# Fitting a minibinder to a tRNA methyltransferase

The starting design is a 64-residue minibinder with a short helix and four strands. Its target is the tRNA(Phe) 7-((3-amino-3-carboxypropyl)-4-demethylwyosine(37)-N(4))-methyltransferase from Candidatus Altarchaeota, or possibly one domain of it.

Target sequence: MSFERQKKTALNNLEASLNVGDVDPALKPLLEAINSFDRYYSTSSCSGRVALLQDIKGKGECRFLGKWHRRATSDEVLRVLKPCDGVVWFRYESPILHVIARDIKAASELLKACRSAGFKRSGIQSMKEERLMVEVLSTERLDAPVMADGITLVSDEYIRYLVGQANLKYDRGSSKLDKLLECLKSVQAAI

Starting design: RSVFEDFRNFTFLYATYYSPDDDDKDGLIVRIRKKEDDYDYDYYFYIYEDDDGDLRYRLLRRRR

Co-folded model of the target and the binder:
């Protein structure tokens, strides 16, 4: 299947996701900029996430007790943190985007922009002719256990502190997304 | 002859952006794997675009 046909399919999928509200609104300008280049198309995106994750039995089965693609409040985090089985993790996860590049030059140029914007964990996850999958990712993360087998491991005040730290990281992620958009608009204007 | 044809007997693992010191061009470090003499070897290639726009590569490292 050609790059052009795969891009058309991905854009149709993105439009469907936009129509049902499955795309973080903060990402819309960045996704538009990426997809405006003949040499790229996006396949998935997330603007960053604060989450409570229940890890059941340690077997890799996980369930979200809550997830927020924005800053979270301490009250909404504490409200969903109820006794449950397994280990509950409080998490912040960096913005992540998956972008298909047409060739090695296009992938390298995108990775340079990602690095300049602060997405320093970005790289190529698969590499085939006319299909190089670039993962855009930063180093910012937070993982802290807060409950085990129905027993709270930390105080409410410590959870408030974790939420504050996660929100700082979320704000940094937003700044990196803004910088990446600036980089891409600068490249686009120079063409 | 494309870089993909030259690497056809390797398994791709990962690639990342590489900015070498001063006079060399920015490019990629590509980690790929090939079985040779009953052992798996990881090859680290530096891939870049020369002044003519052609893709070049050179081996940086081979590790068992």
């Amino acid at each position: 299947m050609s790059f052009e046909r795969q891009k058309k399919t991905a854009l149709n999928n993105l439009e469907a996701s936009l129509n049902v509200g499955d795309v973080d609104p903060a990402l819309k300008p960045l996704l538009e900029a990426i997809n405006s280049f003949d040499r790229y198309y996006s396949t998935s995106s997330c603007s960053g996430r604060v989450a409570l994750l229940q890890d059941i039995k340690g077997k890799g089965e996980c369930r979200f007790l809550g997830k927020w693609h924005r800053r979270a409040t301490s009250d909404e985090v504490l409200r969903v943190l109820k006794p449950c089985d397994g280990v509950v993790w409080f998490r912040y996860e960096s913005p992540i985007l998956h972008v298909i590049a047409r060739d090695i030059k296009a992938a390298s140029e995108l990775l340079k922009a990602c690095r300049s914007a602060g997405f320093k964990r970005s790289g190529i996850q698969s590499m085939k002719e006319e299909r190089l999958m670039v993962e855009v990712l930063s180093t910012e993360r937070l993982d802290a256990p807060v409950m085990a087998d129905g027993i709270t491991l930390v105080s409410d005040e410590y959870i408030r502190y974790l939420v504050g730290q996660a929100n700082l990281k979320y704000d940094r992620g937003s700044s990196k997304l803004d910088k990446l958009l600036e980089c891409l608009k600068s490249v686009q204007a120079a063409i | 002859r494309s870089v993909f044809e030259d690497f056809r007997n390797f398994t791709f693992l990962y690639a990342t952006y590489y900015s070498p010191d001063d006079d060399d061009k920015d490019g990629l470090i590509v980690r790929i794997r090939k079985k040779e003499d009953d052992y798996d070897y990881d090859y680290y290639f530096y891939i870049y675009e020369d002044d003519d726009g052609d893709l070049r590569y050179r081996l940086l490292r081979r590790r068992r």

All the structures and binding outcomes here are computed by a structure prediction model, and none is measured at the bench.

The binder's first strand lies along a target strand, with a backbone hydrogen bond between binder Ala15 and target Ile124. Binder Phe12 covers the target from Ile124 to Met127, and Phe4 reaches toward Lys128 and Glu129. Beside that strand runs a target helix, met by binder Tyr17, Leu28, Ile47 and Leu55. Two salt bridges tie the binder to this helix: Asp26 to target Lys112, and Glu49 to target Lys105.

Each round changes the running best, initially this design, and is compared with it. Changes are always to binder residues.

## Along the target helix

Round 1 pairs Phe4Lys with Leu28Ile. Phe4 rests against target Ile104, Met127, Lys128 and Glu129, while Leu28 touches target Ile104, Ser108 and Ile124. Predicted binding is reduced. Lys4 forms a salt bridge with Glu129 but gives up the ring's other contacts, and Ile28 keeps only Ser108. The new charge pair probably cannot repay the nonpolar packing lost at both positions.

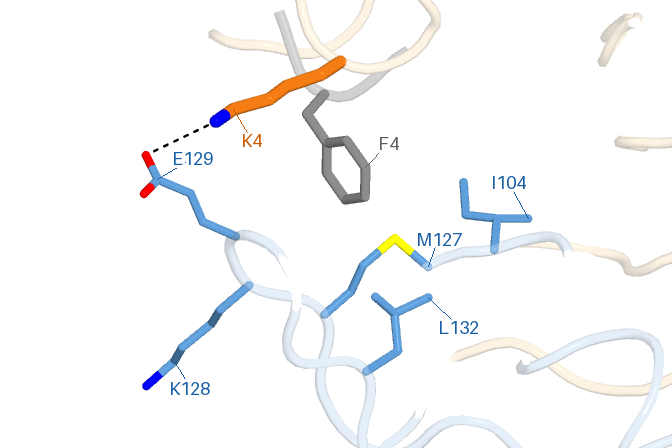
Phe4Lys near target Ile104, Met127, Lys128 and Glu129, with the old side chain gray, the new one orange and target residues blue. In every panel, a dashed line is a polar contact in that particular model; the text follows the consensus of the predictions, so the two can differ.

Round 2 makes Glu49Leu, replacing the acid that both leans on target Lys105 and pairs with its charge. Predicted binding is essentially unchanged, so the starting design stays. Leu49 still lies against the lysine, though the salt bridge is gone and binder Tyr17 loses target Arg115. Contact with the lysine's hydrocarbon stem may serve about as well as pairing with its tip.

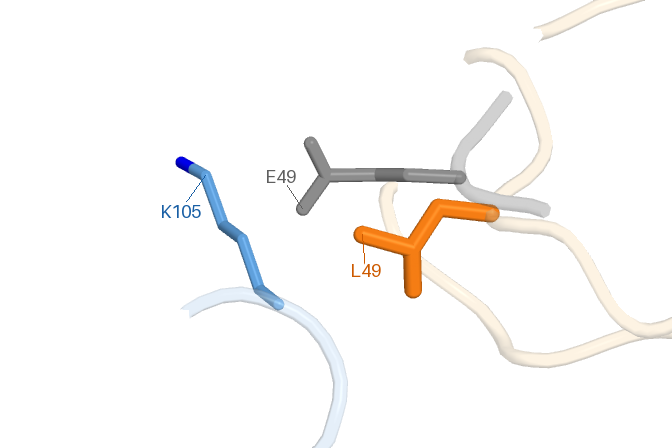
Glu49Leu beside target Lys105.

Round 3 brings Phe12Met, Tyr17Gln and Leu28Phe. Phe12 spans the target strand, Tyr17 meets target Leu111, Lys112 and Arg115, and Leu28 sits between target helix and strand. The variant is far less likely to bind, by the model, which cannot place it with confidence. Two rings vanish while a third enters a possibly tight space, and any of these could be responsible.

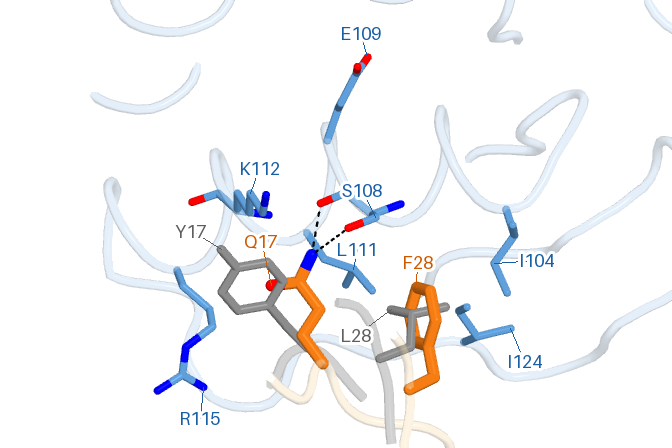
Leu28Phe and Tyr17Gln, with target Ile104, Ser108, Leu111, Lys112, Arg115 and Ile124.

## The target strand and its surroundings

In round 4, Phe12His alters the ring over target Ile124 to Met127, and Glu49Tyr removes the charge partner of target Lys105. Predicted binding falls sharply, and no reliable pose emerges. Since position 49 has already tolerated losing its charge, the smaller, more polar histidine is a natural suspect, though tyrosine's bulk is not ruled out.

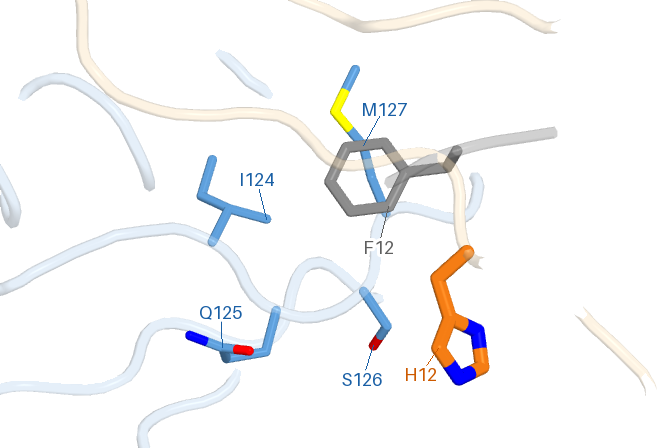
Phe12His over target Ile124 to Met127, with the variant laid onto the earlier design's pose.

Round 5 combines Val3Glu, Glu49Pro and Leu55Lys. Val3 has no lasting target contact, Glu49 pairs with target Lys105, and Leu55 rests on target Ile104. The model finds binding much less likely and settles on no clear arrangement. Proline may disrupt the binder's third strand, and lysine puts a charge beside a greasy residue and near another lysine.

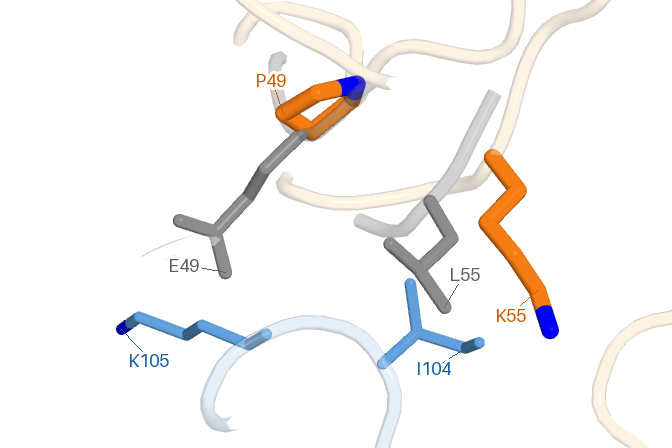
Glu49Pro and Leu55Lys near target Ile104 and Lys105.

Round 6 tries Val3Ser, Ala15Leu and Asp26Glu. Val3 stays clear of the target, Ala15 both bonds to and nestles against target Ile124, and Asp26 pairs with target Lys112. Predicted binding is greatly reduced, with no trustworthy complex. Leucine may be too large where the two backbones meet, although the other changes could contribute.

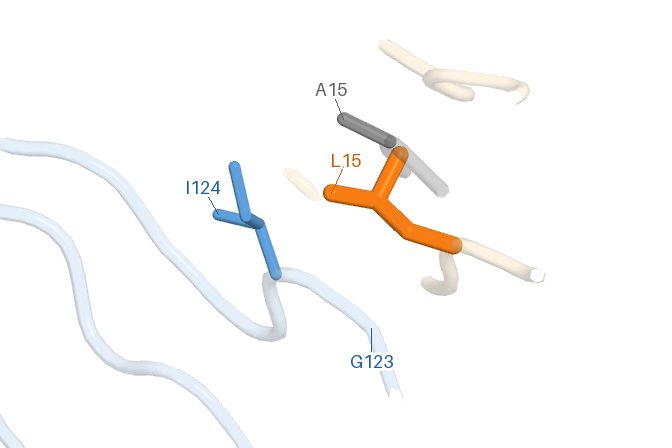
Ala15Leu beside target Gly123 and Ile124.

Round 7 makes Phe12Trp alone, enlarging the ring that covers target Ile124, Gln125, Ser126 and Met127. By the model, this design is far less likely to bind, and its placement is uncertain. Here a single change is responsible. Aromatic character is evidently not enough, which suggests a site particular about shape.

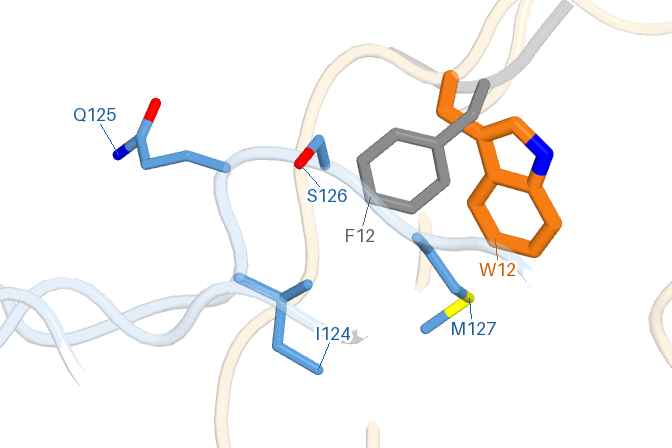
Phe12Trp against target Ile124 to Met127.

Round 8 joins Phe4Arg to Phe12Tyr, changing the ring by target Ile104 and Met127 to Glu129 along with the ring on the target strand. Again predicted binding drops steeply, without a dependable pose. Tyrosine's hydroxyl may be hard to accommodate at position 12, but arginine also removes a well-packed ring, so the cost cannot be assigned.

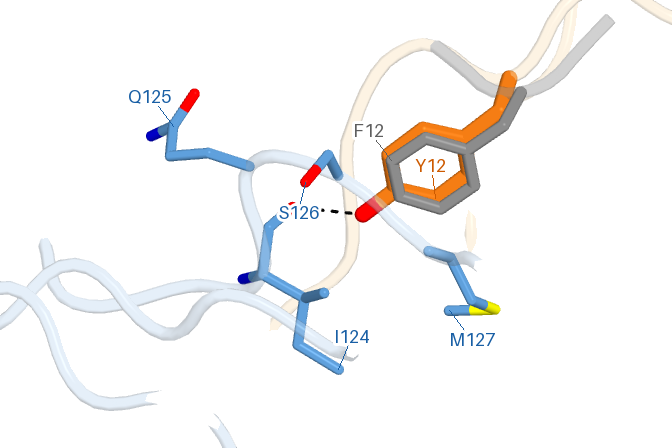
Phe12Tyr over target Ile124 to Met127.

Round 9 introduces Phe4Tyr, Asp42Tyr and Asp52Asn. Phe4 touches target Ile104, Met127, Lys128 and Glu129, while neither aspartate has a steady partner on the target. Predicted binding is improved, and all three changes enter the running best. Tyr4 keeps those contacts except Ile104, and binder Asp26 now packs against target Lys112 too. Tyrosine plausibly suits a spot that is part greasy and part charged. Positions 42 and 52 remain out of contact, but could share the credit by affecting the binder's fold or charge.

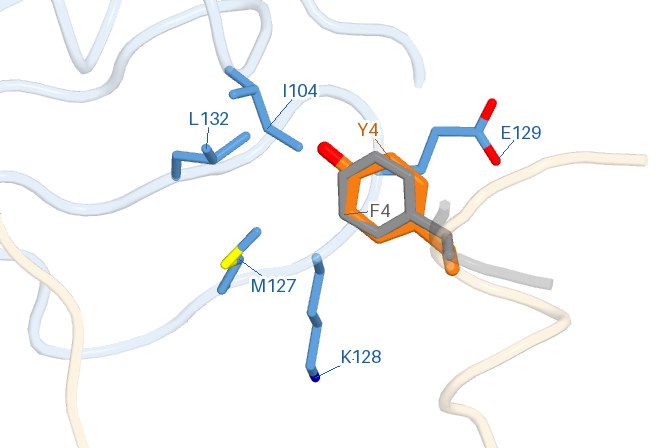
Phe4Tyr among target Ile104, Met127, Lys128, Glu129 and Leu132.

## Near the target's Arg121 loop

Round 10 makes Tyr14Val, at a residue that only grazes target Ile124. The model rates the variant far less likely to bind. Val14 brushes target Gly123, Ile124 and Gln125, but binder Thr16 loses a hydrogen bond to the backbone of target Ser122, and binder Tyr17 and Asp26 lose packing on target Arg115 and Lys112. A lightly touching residue may thus help seat its neighbors.

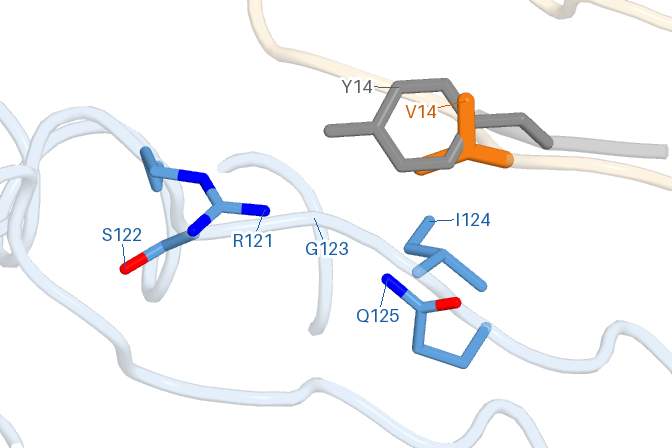
Tyr14Val alongside target Arg121 to Gln125.

Round 11 returns to that lightly touching tyrosine with Tyr14Arg, and adds Ile32Tyr at a position with no steady target contact. This design is more likely to bind, by the model, and becomes the running best. Arg14 hydrogen bonds to the backbone of target Arg121, and Tyr32 skims target Met127. Binder Thr16's bond to Ser122 goes, as does the packing of Tyr4 on Met127 and Asp26 on Lys112. Arginine's reach to the loop is an appealing explanation, though Tyr32 may help as well.

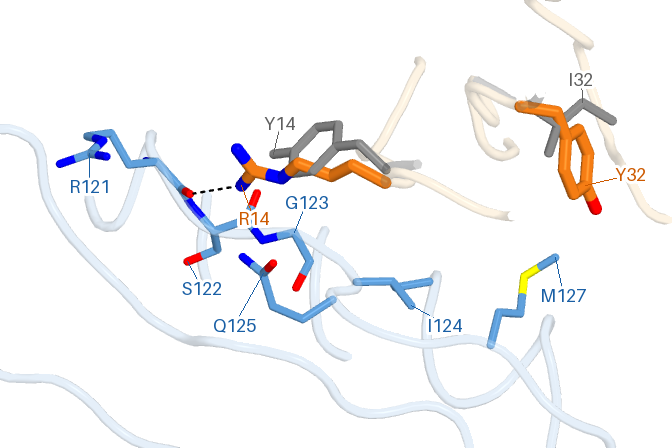
Tyr14Arg and Ile32Tyr, with target Arg121 to Gln125 and Met127.

## Between target Ile104 and Glu129

Round 12 applies Tyr4Ala, Ile47Gln and Leu55Gln. In the running best, Tyr4 contacts target Ile104, Lys128 and Glu129, Ile47 grazes Ile104, and Leu55 rests on it. Predicted binding is much reduced. Ala4 has no lasting contact, while both glutamines stay by Ile104. Binder Asp26 loses its salt bridge, and Leu28 slips off target Ser108 and Ile124. Thinning the nonpolar cover around Ile104 seems to loosen the wider interface.

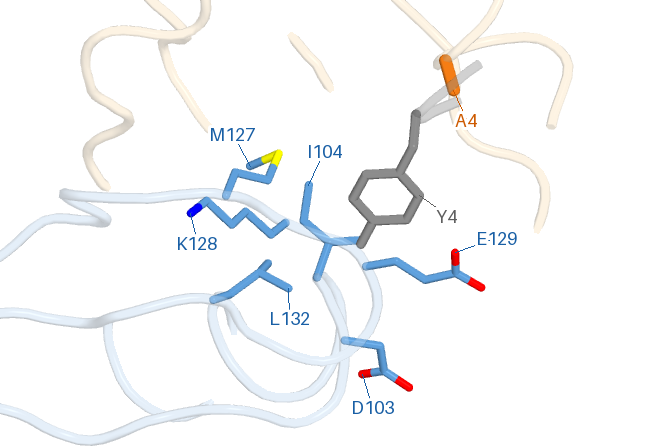
Tyr4Ala near target Ile104, Met127, Lys128 and Glu129.

Round 13 changes the same tyrosine, with its hold on target Ile104, Lys128 and Glu129, by Tyr4His alone. The design is less likely to bind, by the model. His4 merely brushes target Met127, and binder Leu28 loses target Ile104. Histidine is probably too small and polar to fill the space that phenylalanine or tyrosine occupies.

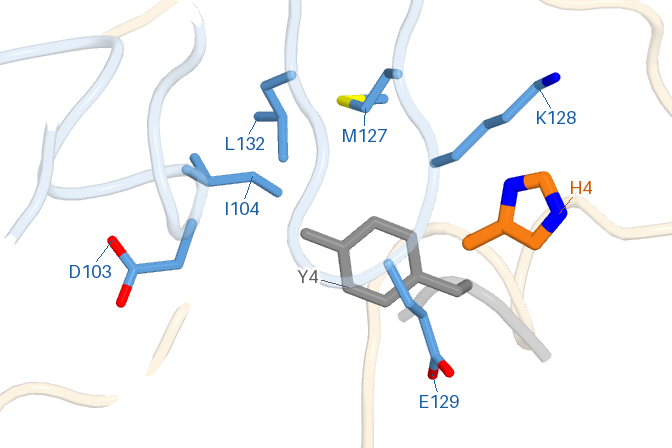
Tyr4His with target Ile104, Met127, Lys128, Glu129 and Leu132.

## Across the binder's sheet

Round 14 is Arg14Val, replacing the residue that bonds to target Arg121's backbone. Predicted binding falls a long way, and the model offers no convincing pose. Valine has now fared poorly against both tyrosine and arginine. Because tyrosine lacks that hydrogen bond too, valine's short, branched shape is probably part of the trouble.

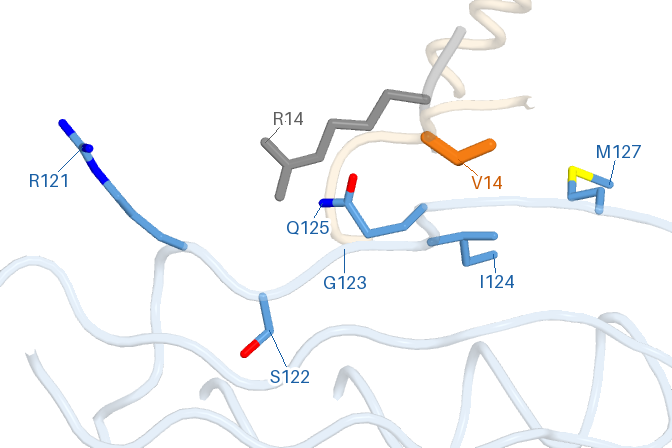
Arg14Val beside target Arg121 to Gln125 and Met127.

Round 15 couples Val30Ala with Leu55Phe. Val30 sits on target Met127 and Leu55 on target Ile104. The model judges binding far less likely and cannot position the binder reliably. Alanine may leave a gap, phenylalanine may crowd its neighbors, or both.

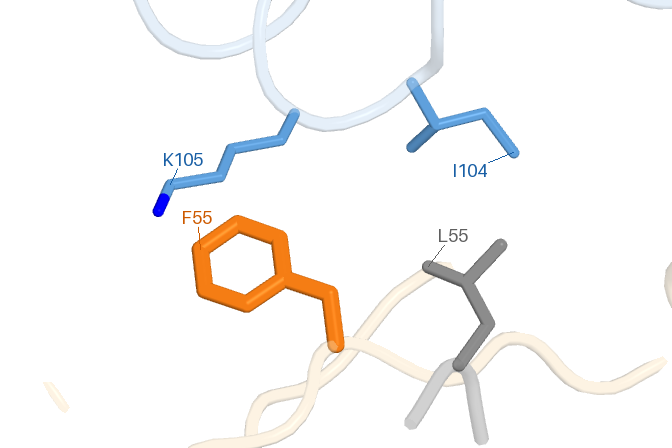
Leu55Phe near target Ile104 and Lys105, with the variant laid onto the earlier design's pose.

Round 16 makes Phe12Ile, Tyr17Phe and Leu55Met, whose old side chains touch the target strand, target Leu111 and Lys112, and target Ile104, respectively. Predicted binding is heavily reduced. Ile12 loses Gln125, Phe17 adds Ser108, and Met55 only skims Ile104 and Met127. The binder's helix gains contacts, including a hydrogen bond from Ser2 to target Glu129. However, binder Arg14 and Ala15 lose their bonds to the target backbone, and Asp26 its salt bridge. The binder appears to shift at the expense of its strand pairing.

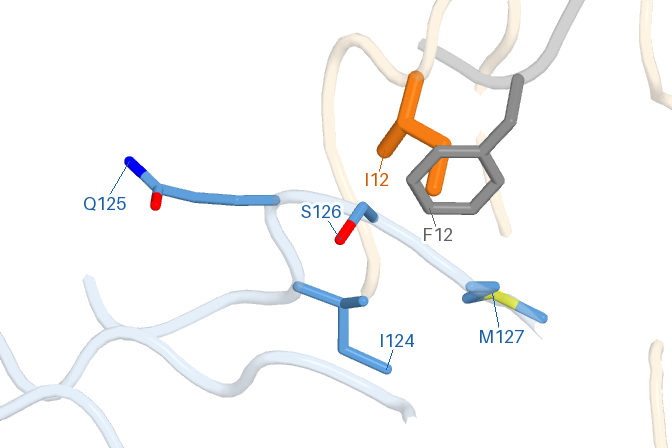
Phe12Ile against target Ile124 to Met127.

Round 17 makes Thr16Glu, where threonine lightly touches target Leu111, Ser122 and Gly123. Predicted binding is improved, making this the running best. Glu16 has the same faint contacts, and binder Asp26 regains its packing on target Lys112. The contacts hardly explain the gain, though an acid may suit a target face rich in lysine and arginine.

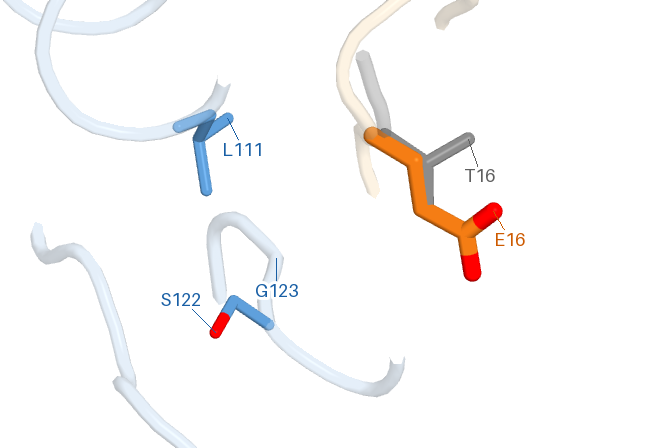
Thr16Glu near target Leu111, Ser122 and Gly123.

Round 18 combines Arg8Ala, Ser19Asp and Tyr57Thr, all at positions without steady target contact. The variant is less likely to bind, by the model. The new residues also stay off the target, yet binder Asp26 and Glu49 lose their packing on target Lys112 and Lys105. Any effect is presumably indirect, perhaps through the binder's own shape.

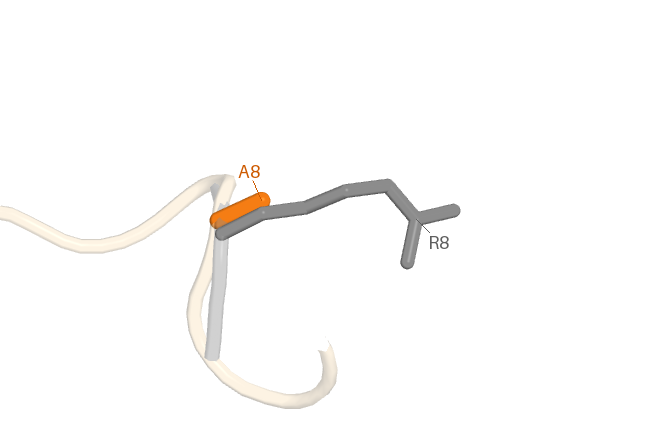
Arg8Ala, with no target residue close enough to be drawn.

## The whole interface

The best design overall comes from round 17 and carries Phe4Tyr, Tyr14Arg, Thr16Glu, Ile32Tyr, Asp42Tyr and Asp52Asn. The model is confident in its interface and finds it far more likely to bind than the start.

Final design: RSVYEDFRNFTFLRAEYYSPDDDDKDGLIVRYRKKEDDYDYYYYFYIYEDDNGDLRYRLLRRRR

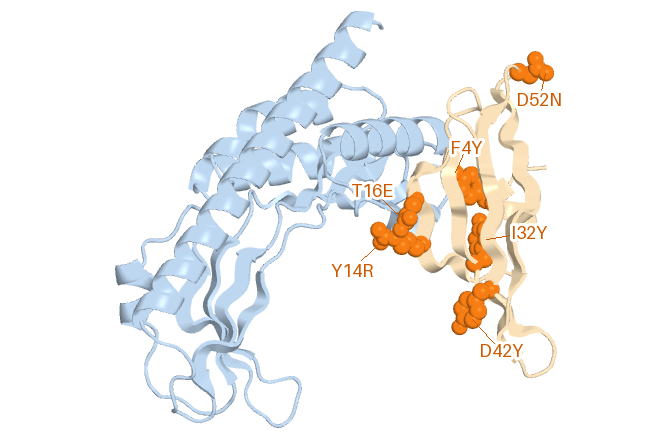
The final complex, with the target pale blue, the binder pale orange and side chains that differ from the start as orange spheres.

Along the target strand, the predictions favor phenylalanine at binder position 12 and a small residue at 15, keeping the backbone bond to target Ile124. Every replacement at 12 fares much worse, although only tryptophan is tested alone. Position 14 does best with a long arginine reaching target Arg121, position 16 prefers glutamate to threonine, and position 4 suits tyrosine or phenylalanine against target Lys128 and Glu129.

Around target Ile104 and Met127, the favored designs keep the medium-sized nonpolar binder residues Leu28, Val30 and Leu55. Tyr17 and Asp26 hold the target helix at Leu111 and Lys112, though the evidence for all five comes from combined changes. Position 49 accepts either glutamate or leucine against target Lys105.

The predictions argue against valine at 14, histidine at 4, and reshaping the ring at 12. More tentatively, they discourage bulk at 15, proline at 49 and polar side chains around target Ile104.